# Reading a Nanobody Interface, Change by Change

The target is a DUF6898 domain-containing protein from Hyphomicrobiales.

Target sequence: MKSPPFSDPNEPDLGEVYLEMTSIGGALKVSAIHVATGVEVSSMAPANAARADLQRLMLGKLRARLKREGRI

Starting nanobody, numbered straight along the chain: QVQLVESGGGVVQPGRSLRLSCAASGSISLIHRVGWYRQAPGKQRELVASIIPKIDKINYADSVKGRFTISRDNSKNTMYLQMNSLKPEDTAVYYCYALVDNPYADPDGGNSDYWGQGTQVTVSS

In silico complex, binder last:
């Protein structure tokens, strides 16, 4: 399932980010896709995780990955 | 390892069309993004067009919008750039680009860049 794009108003703007979520055995596999670069990161999360928490987690992972790979 | 090979470049008159092809081979895992970049002499390499297949997102540079069309043949590991109404300012070396999943690079997944060697497009009278 794809989520609408989102951004974090308190961090440098990455532009559009999509979340994709898949239910696996009572947990969620969450993928975040940075639209401008196509870079993707993923994580496992509890099935009952709040959407705001998932967005914050995945933005953090994505920003760190983009910096580490020299894309921002 | 992935190899990208461009073809279809050449010398054409303004207003004509060219179609570039990019064939991908090797150990191809999930494609995160594919696209075309170009670099004119003395300029920085710039994005022309790209596709993120997982979310069906296609982007074009403003300078080519409405004239160029990017597409993929899912069965052939090949992507194309149809370039219509070519202008002298489109003269550049065109590079095929792919961002491919690299599951061995990081516990949270990885991303590996691959570039073709480039194909020259010259638009001149």
């Amino acid at each position: 399932m794809k989520s609408p794009p989102f951004s974090d108003p308190n961090e440098p703007d990455l532009g559009e980010v999509y979340l994709e979520m898949t239910s696996i055995g009572g947990a969620l596999k969450v993928s975040a896709i940075h639209v401008a670069t196509g870079v993707e990161v993923s994580s496992m999360a509890p099935a009952n995780a709040a959407r705001a928490d998932l967005q914050r987690l995945m933005l953090g992972k994505l920003r760190a990955r983009l910096k580490r790979e020299g894309r921002i | 390892q992935v190899q990208l090979v461009e073809s279809g470049g050449g010398v054409v008159q303004p207003g004509r069309s060219l179609r570039l092809s990019c064939a991908a081979s090797g150990s191809i895992s999930l494609i995160h993004r594919v696209g075309w970049y170009r670099q004119a002499p003395g300029k920085q390499r710039e994005l022309v067009a790209s596709i993120i297949p997982k979310i069906d997102k296609i982007n074009y540079a403003d300078s080519v919008k409405g004239r160029f069309t990017i597409s993929r043949d899912n069965s052939k590991n090949t992507m194309y750039l149809q370039m219509n109404s070519l202008k002298p300012e489109d003269t550049a070396v065109y590079y095929c680009y792919a961002l491919v999943d690299n599951p061995y690079a990081d516990p949270d997944g990885g991303n590996s860049d691959y570039w073709g060697q480039g194909t020259q497009v010259t638009v001149s009278s």

Nobody has made or tested any binder described here; the structures and the effects on binding are all computed predictions.

## CDR2 at V35, and CDR3 at V39 and R71

Should the I52->M, Y97->G double mutant be considered a downgrade from the starting design? Yes, a large one, by prediction. I52 in CDR2 sits against the target's V35 and G38, while Y97 in CDR3 only grazes the target's R71. The model offers no reliable placement for either new side chain. Trading Y97 for glycine removes a whole side chain, but the two changes come together, so neither can be blamed alone. The starting design remains the one to beat.

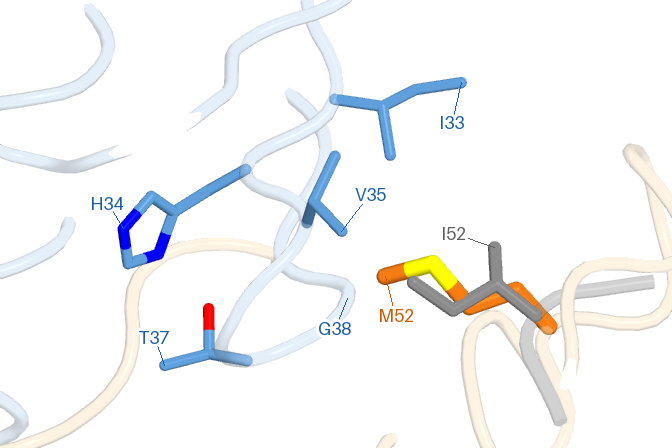
I52->M laid onto the earlier design's pose, with the old side chain in gray, the new one in orange and the target's I33, H34, V35, T37 and G38 in blue. Here and below, any dashes link polar atoms that lie close in one sampled model; the description keeps to bonds found in a majority of the models.

Does N111->S leave the target bound more firmly than the best design so far does? No, about as firmly, according to the prediction. N111, in CDR3, rests on the target's V39, and its side chain hydrogen-bonds to the backbone of E40. S111 turns to the target's E69 instead, bonding through both its backbone and its side chain. Nearby, D108 gains a backbone hydrogen bond to R65, while D106 loses its salt bridge with R65 and G109 its backbone bond there. Gains and losses plausibly cancel. The change is not kept.

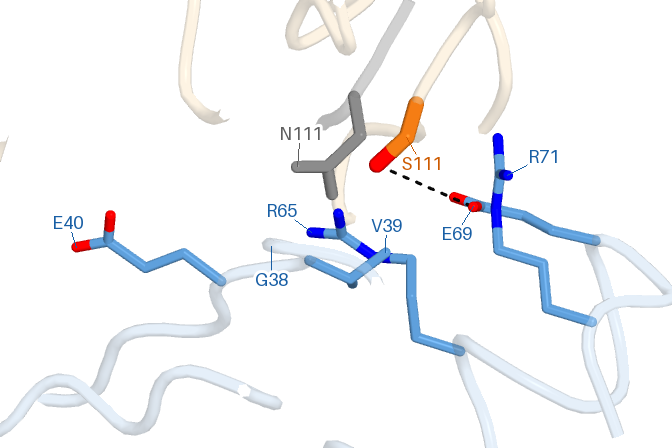
N111->S, with the target's G38, V39, E40, R65, E69 and R71.

Does Y97->E reduce how well the binder holds onto the target? Yes, the hold is predicted to be weaker. Y97 has only a light touch on the target's R71, and the model can't settle where E97 goes. A negative side chain near a positive arginine might look promising, so the contacts don't explain this result. The best design so far still has Y97.

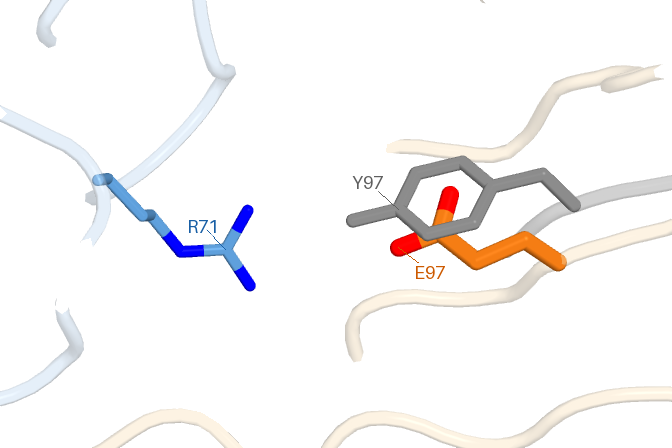
Y97->E, with the target's R71.

## CDR1 at T37 and G38, and CDR2 at Y18

Verdict on R33->L? Beneficial, in the model's estimate. This CDR1 residue lies against the target's T37 and G38 both before and after the change. R33 brings a positive charge but has no charged partner among its contacts; L33 is nonpolar, which probably suits this surface better. Elsewhere, the side chain of N59 gains a hydrogen bond to the backbone of the target's V35. L33 is carried forward.

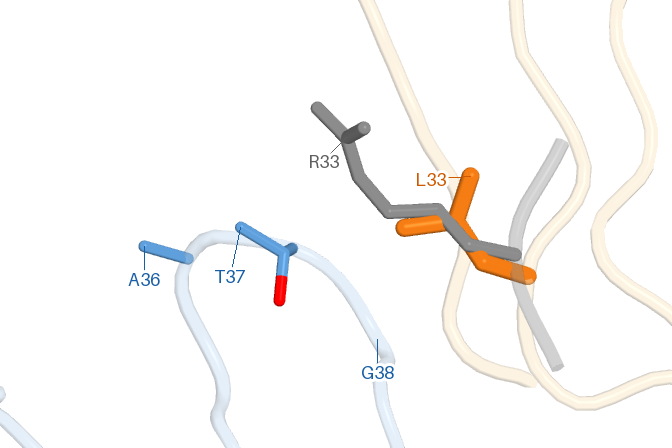
R33->L, with the target's A36, T37 and G38.

Is the I55->R mutant a downgrade from the best design so far? Yes, and the predicted drop is large. I55, in CDR2, packs against the target's Y18. With R55 the model finds no placement worth trusting, so there are no new contacts to read. The likely trouble is that a long, charged side chain replaces a compact, nonpolar one beside an aromatic ring. I55 stays.

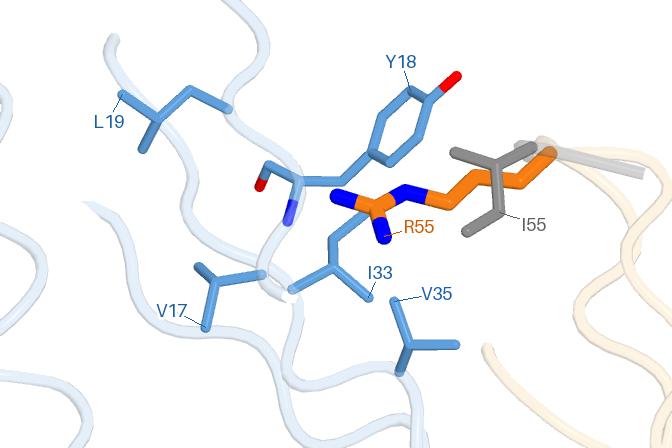
I55->R laid onto the earlier design's pose, with the target's V17, Y18, L19, I33 and V35.

What if the replacement is nonpolar: does I55->F hold the target more firmly than the best design so far? No, far less firmly, the prediction says. The old contact is the same one, I55 against the target's Y18, and F55 also ends up without a dependable position. Phenylalanine keeps the nonpolar character, so polarity can't be the problem here; its larger size may be. I55 stays again.

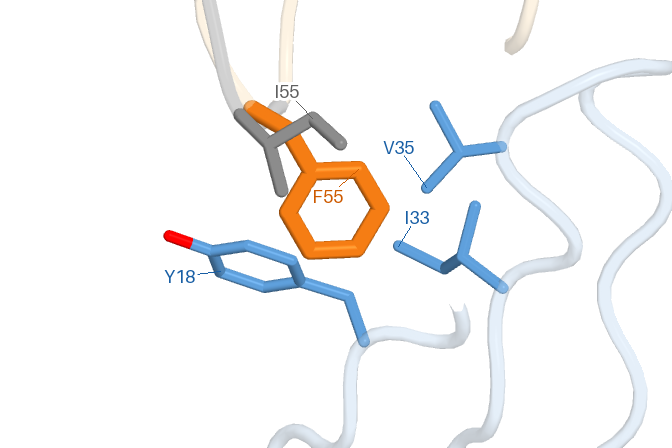
I55->F laid onto the earlier design's pose, with the target's Y18, I33 and V35.

## CDR3 along R65 and R71

Does G109->P reduce the binder's hold on the target? Yes, the hold is predicted to loosen. G109, in CDR3, makes a backbone hydrogen bond to the target's R65, and P109 keeps only a faint contact there. D106 also loses its packing and its salt bridge with R65, and K54 no longer packs against E20. Proline's rigid ring probably disturbs a stretch of loop that glycine leaves free. G109 is retained.

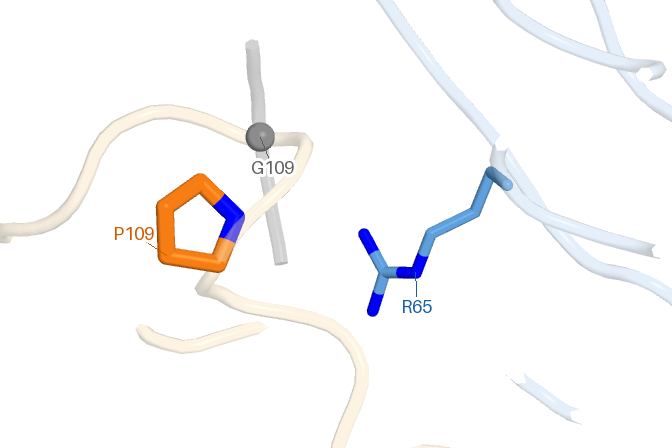
G109->P, with the old binder laid onto the new pose and the target's R65 drawn.

Verdict on D113->L? Detrimental, and by a wide margin in the prediction. D113 sits late in CDR3, where its negative charge forms a salt bridge with the target's positive R71. Leucine has no charge and can't form that bridge, which probably accounts for much of the loss. The model gives L113 no clear position, so any replacement contact is unknown. D113 remains in the best design so far.

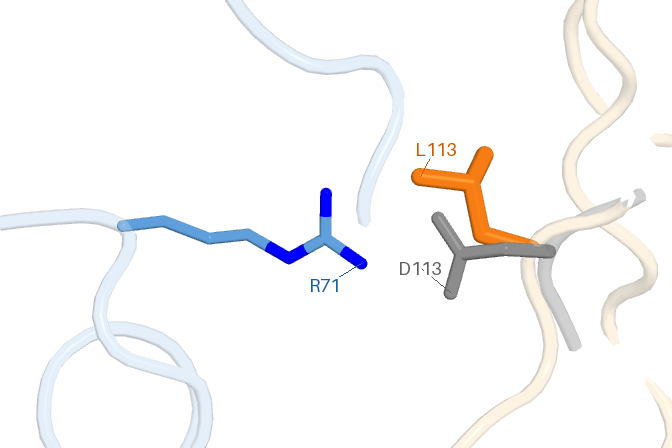
D113->L laid onto the earlier design's pose, with the target's R71.

## CDR1 at T37 and G38, and CDR3 from V39 to E69

Back in CDR1, should the L33->S mutant be considered a downgrade from the best design so far? Yes, a predicted downgrade. L33 packs against the target's T37 and G38, whereas S33 only brushes them. Serine is smaller and more polar, so it likely leaves this nonpolar contact underfilled. I52 also loses its packing on the target's I33. Y97 picks up a hydrogen bond to R71, evidently not enough to compensate. L33 is kept.

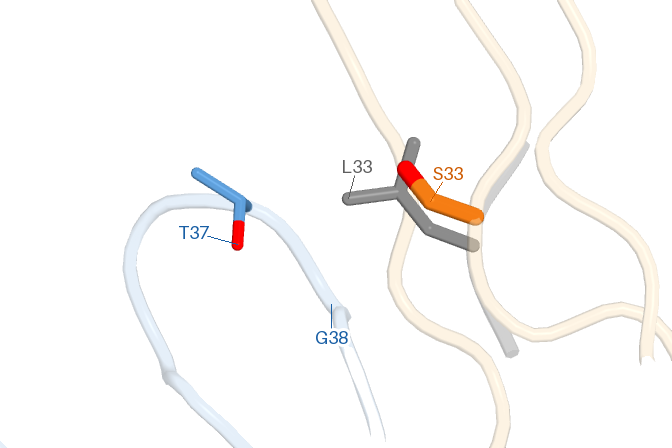
L33->S, with the target's T37 and G38.

Does N111->I bind the target more firmly than the best design so far? No, far less firmly, by prediction. N111 still rests on the target's V39 and hydrogen-bonds through its side chain to the backbone of E40. Isoleucine can't make a side-chain hydrogen bond, which is a likely part of the cost. I111 has no position the model can vouch for, so its own contacts can't be described. N111 stays for now.

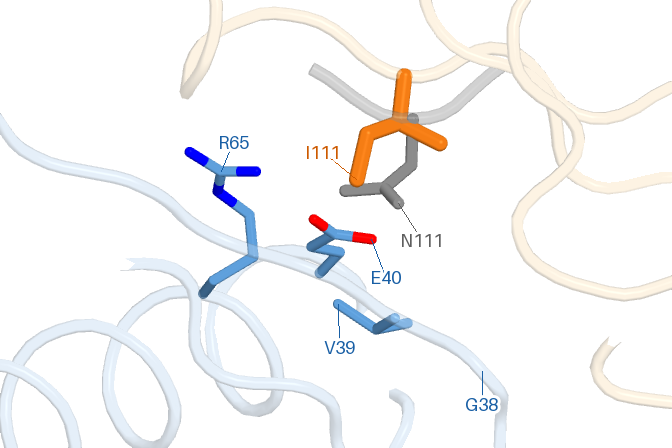
N111->I laid onto the earlier design's pose, with the target's G38, V39, E40 and R65.

N111->S returns, this time with L33 already in place: does it reduce how well the binder holds on? No, the hold is predicted to become firmer. As before, S111 leaves V39 and E40 and bonds to the target's E69 through both backbone and side chain. D108 gains a backbone hydrogen bond to R65, and this time G109 gains one to R68. In exchange, D106 loses its packing and salt bridge with R65, and K54 its packing on I33. The extra bond from G109 may help explain why the same change was neutral earlier, though that is uncertain. S111 is carried forward.

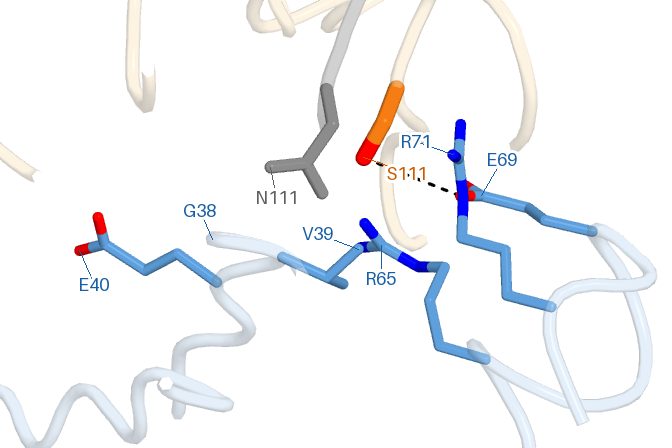
N111->S in the L33 design, with the target's G38, V39, E40, R65, E69 and R71.

Verdict on G109->F? Detrimental, the model predicts. G109 now makes backbone hydrogen bonds to the target's R65 and R68, and F109 has no lasting contact with the target at all. D106 loses its salt bridge with R68 and D108 its backbone bond to R65. D101 gains a salt bridge with R65, and S111 a hydrogen bond to it, without making up the difference. A bulky side chain probably doesn't suit a spot where glycine has none. G109 is retained.

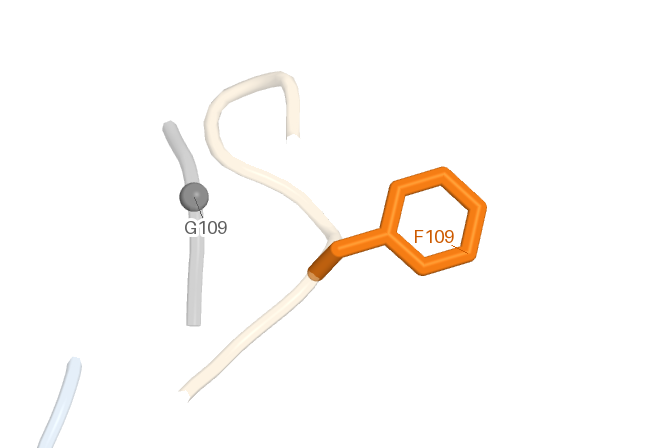
G109->F, with the old binder laid onto the new pose and no target residue close enough to be drawn.

Is the S111->D mutant a downgrade from the best design so far? Yes, a steep one in the prediction. S111 bonds to the target's E69 through its backbone and its side chain. Aspartate is also polar, but it is negatively charged, as E69 is, so repulsion is a reasonable suspect. The model settles on no trustworthy position for D111. S111 stays.

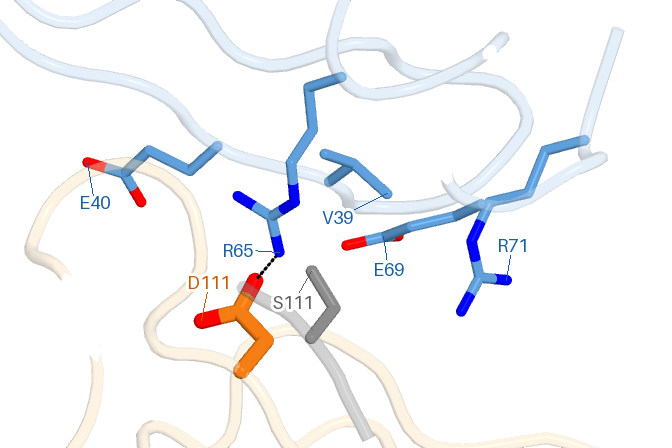
S111->D, with the target's V39, E40, R65, E69 and R71.

Does the L33->Y, P107->D double mutant hold the target more firmly than the best design so far? No, much less firmly, by prediction. L33 packs on the target's T37 and G38; P107, in CDR3, has no lasting contact to lose. Neither new side chain gets a believable placement. Tyrosine is bulkier than leucine and carries a polar group, which may fit poorly, but with two changes at once the fault can't be assigned. Both original residues remain.

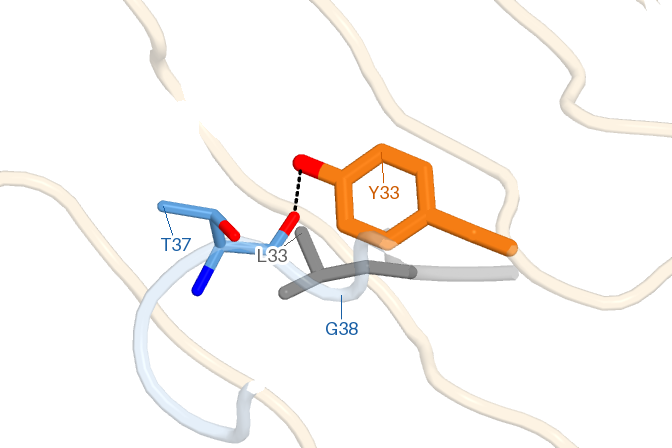
L33->Y, with the target's T37 and G38.

## CDR3 at G38 and V39, and CDR2 at E16

Does L99->V reduce how well the binder holds onto the target? Yes, the predicted hold falls sharply. L99, in CDR3, packs against the target's G38 and V39. Valine is nonpolar too, but shorter, so it may not fill the same space. Its position can't be read with confidence, which leaves the size of the drop only partly explained. L99 stays.

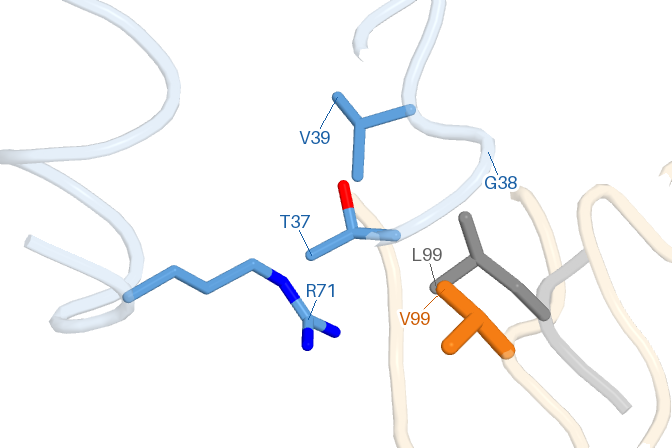
L99->V, with the target's T37, G38, V39 and R71.

Verdict on the H32->K, K57->R double mutant? Beneficial, as predicted. In CDR1, H32 packs on the target's E40, and K32 forms a salt bridge with it. In CDR2, K57 already has a salt bridge with the target's E16; R57 keeps it but gives up packing on V35. A firmly positive side chain facing E40 is a plausible source of the gain, yet the changes were made together, so the credit can't be divided. Both are carried forward.

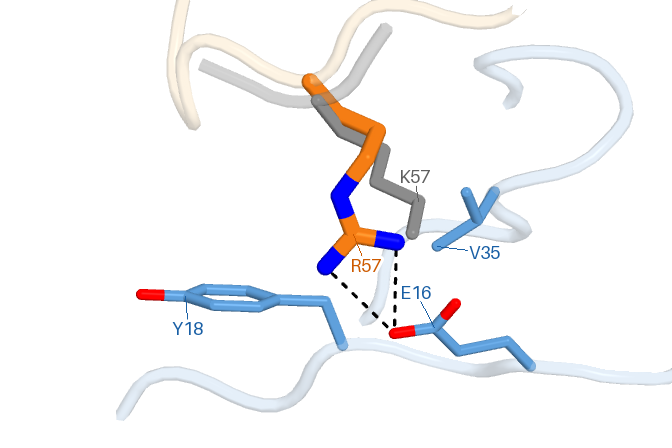
K57->R, with the target's E16, Y18 and V35.

Should the L99->I mutant be considered a downgrade from the best design so far? Yes, a predicted downgrade. L99 packs on the target's G38 and V39, while I99 makes only slight contact with T37, V39 and R71. Isoleucine is just as nonpolar and has the same number of atoms, so the difference probably lies in its branched shape. L99 is kept.

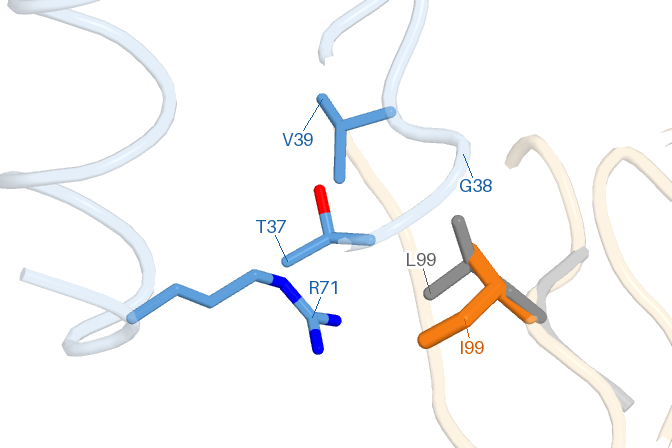
L99->I, with the target's T37, G38, V39 and R71.

Does L99->F leave the target bound more firmly than the best design so far does? No, far less firmly, by prediction. The packing of L99 on the target's G38 and V39 is again what is at stake, and F99 receives no secure placement. Phenylalanine is nonpolar but larger and aromatic, and the space here may not admit it. L99 stays.

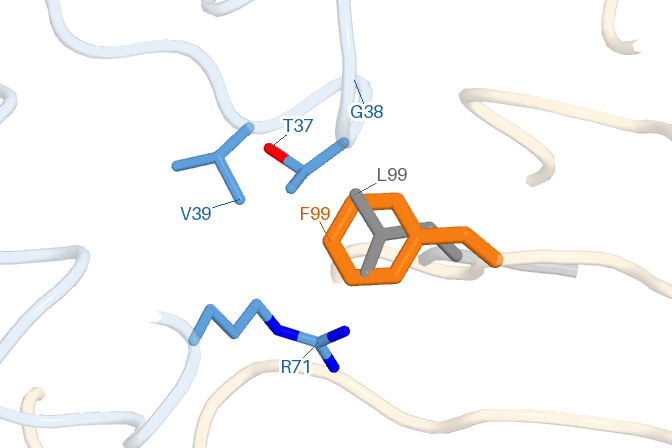
L99->F, with the target's T37, G38, V39 and R71.

## The whole interface

The overall best is the design carrying H32->K, R33->L, K57->R and N111->S, predicted to bind far better than the starting nanobody.

Final design: QVQLVESGGGVVQPGRSLRLSCAASGSISLIKLVGWYRQAPGKQRELVASIIPKIDRINYADSVKGRFTISRDNSKNTMYLQMNSLKPEDTAVYYCYALVDNPYADPDGGSSDYWGQGTQVTVSS

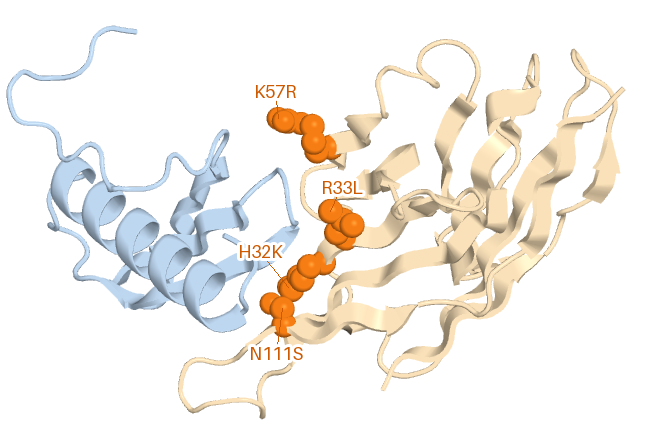
The whole final complex, with the target in pale blue, the binder in pale orange and the side chains that differ from the start as orange spheres.

## What this target wants from a binder

The predictions favor a nonpolar center with charged and polar contacts around it. Position 33 does best with leucine against the target's T37 and G38; arginine and serine both rank lower. Position 99 also favors leucine, and even close nonpolar relatives fall short. Position 55 favors isoleucine beside Y18, with neither arginine nor phenylalanine tolerated. I52 packs on I33, V35 and G38, but its only test came paired with another change, so its importance is less certain.

Around that center, charges should oppose the target's. K54 pairs with E20 and E40, and D106 with R68. D113 pairs with R71, and replacing it with leucine is costly. K32 and R57 face E40 and E16, a combination that helps as a pair. Opposite charge is no guarantee, though, as glutamate at position 97 near R71 shows.

Position 111 favors a small, uncharged polar side chain near E69: serine helps once L33 is present, while isoleucine and aspartate are heavily penalized. Position 109 favors glycine, whose backbone bonds to R68; proline and phenylalanine both weaken the predicted hold. The things to avoid, then, are bulk at 109, negative charge at 111, and any swap at 99 that assumes one nonpolar side chain is as good as another.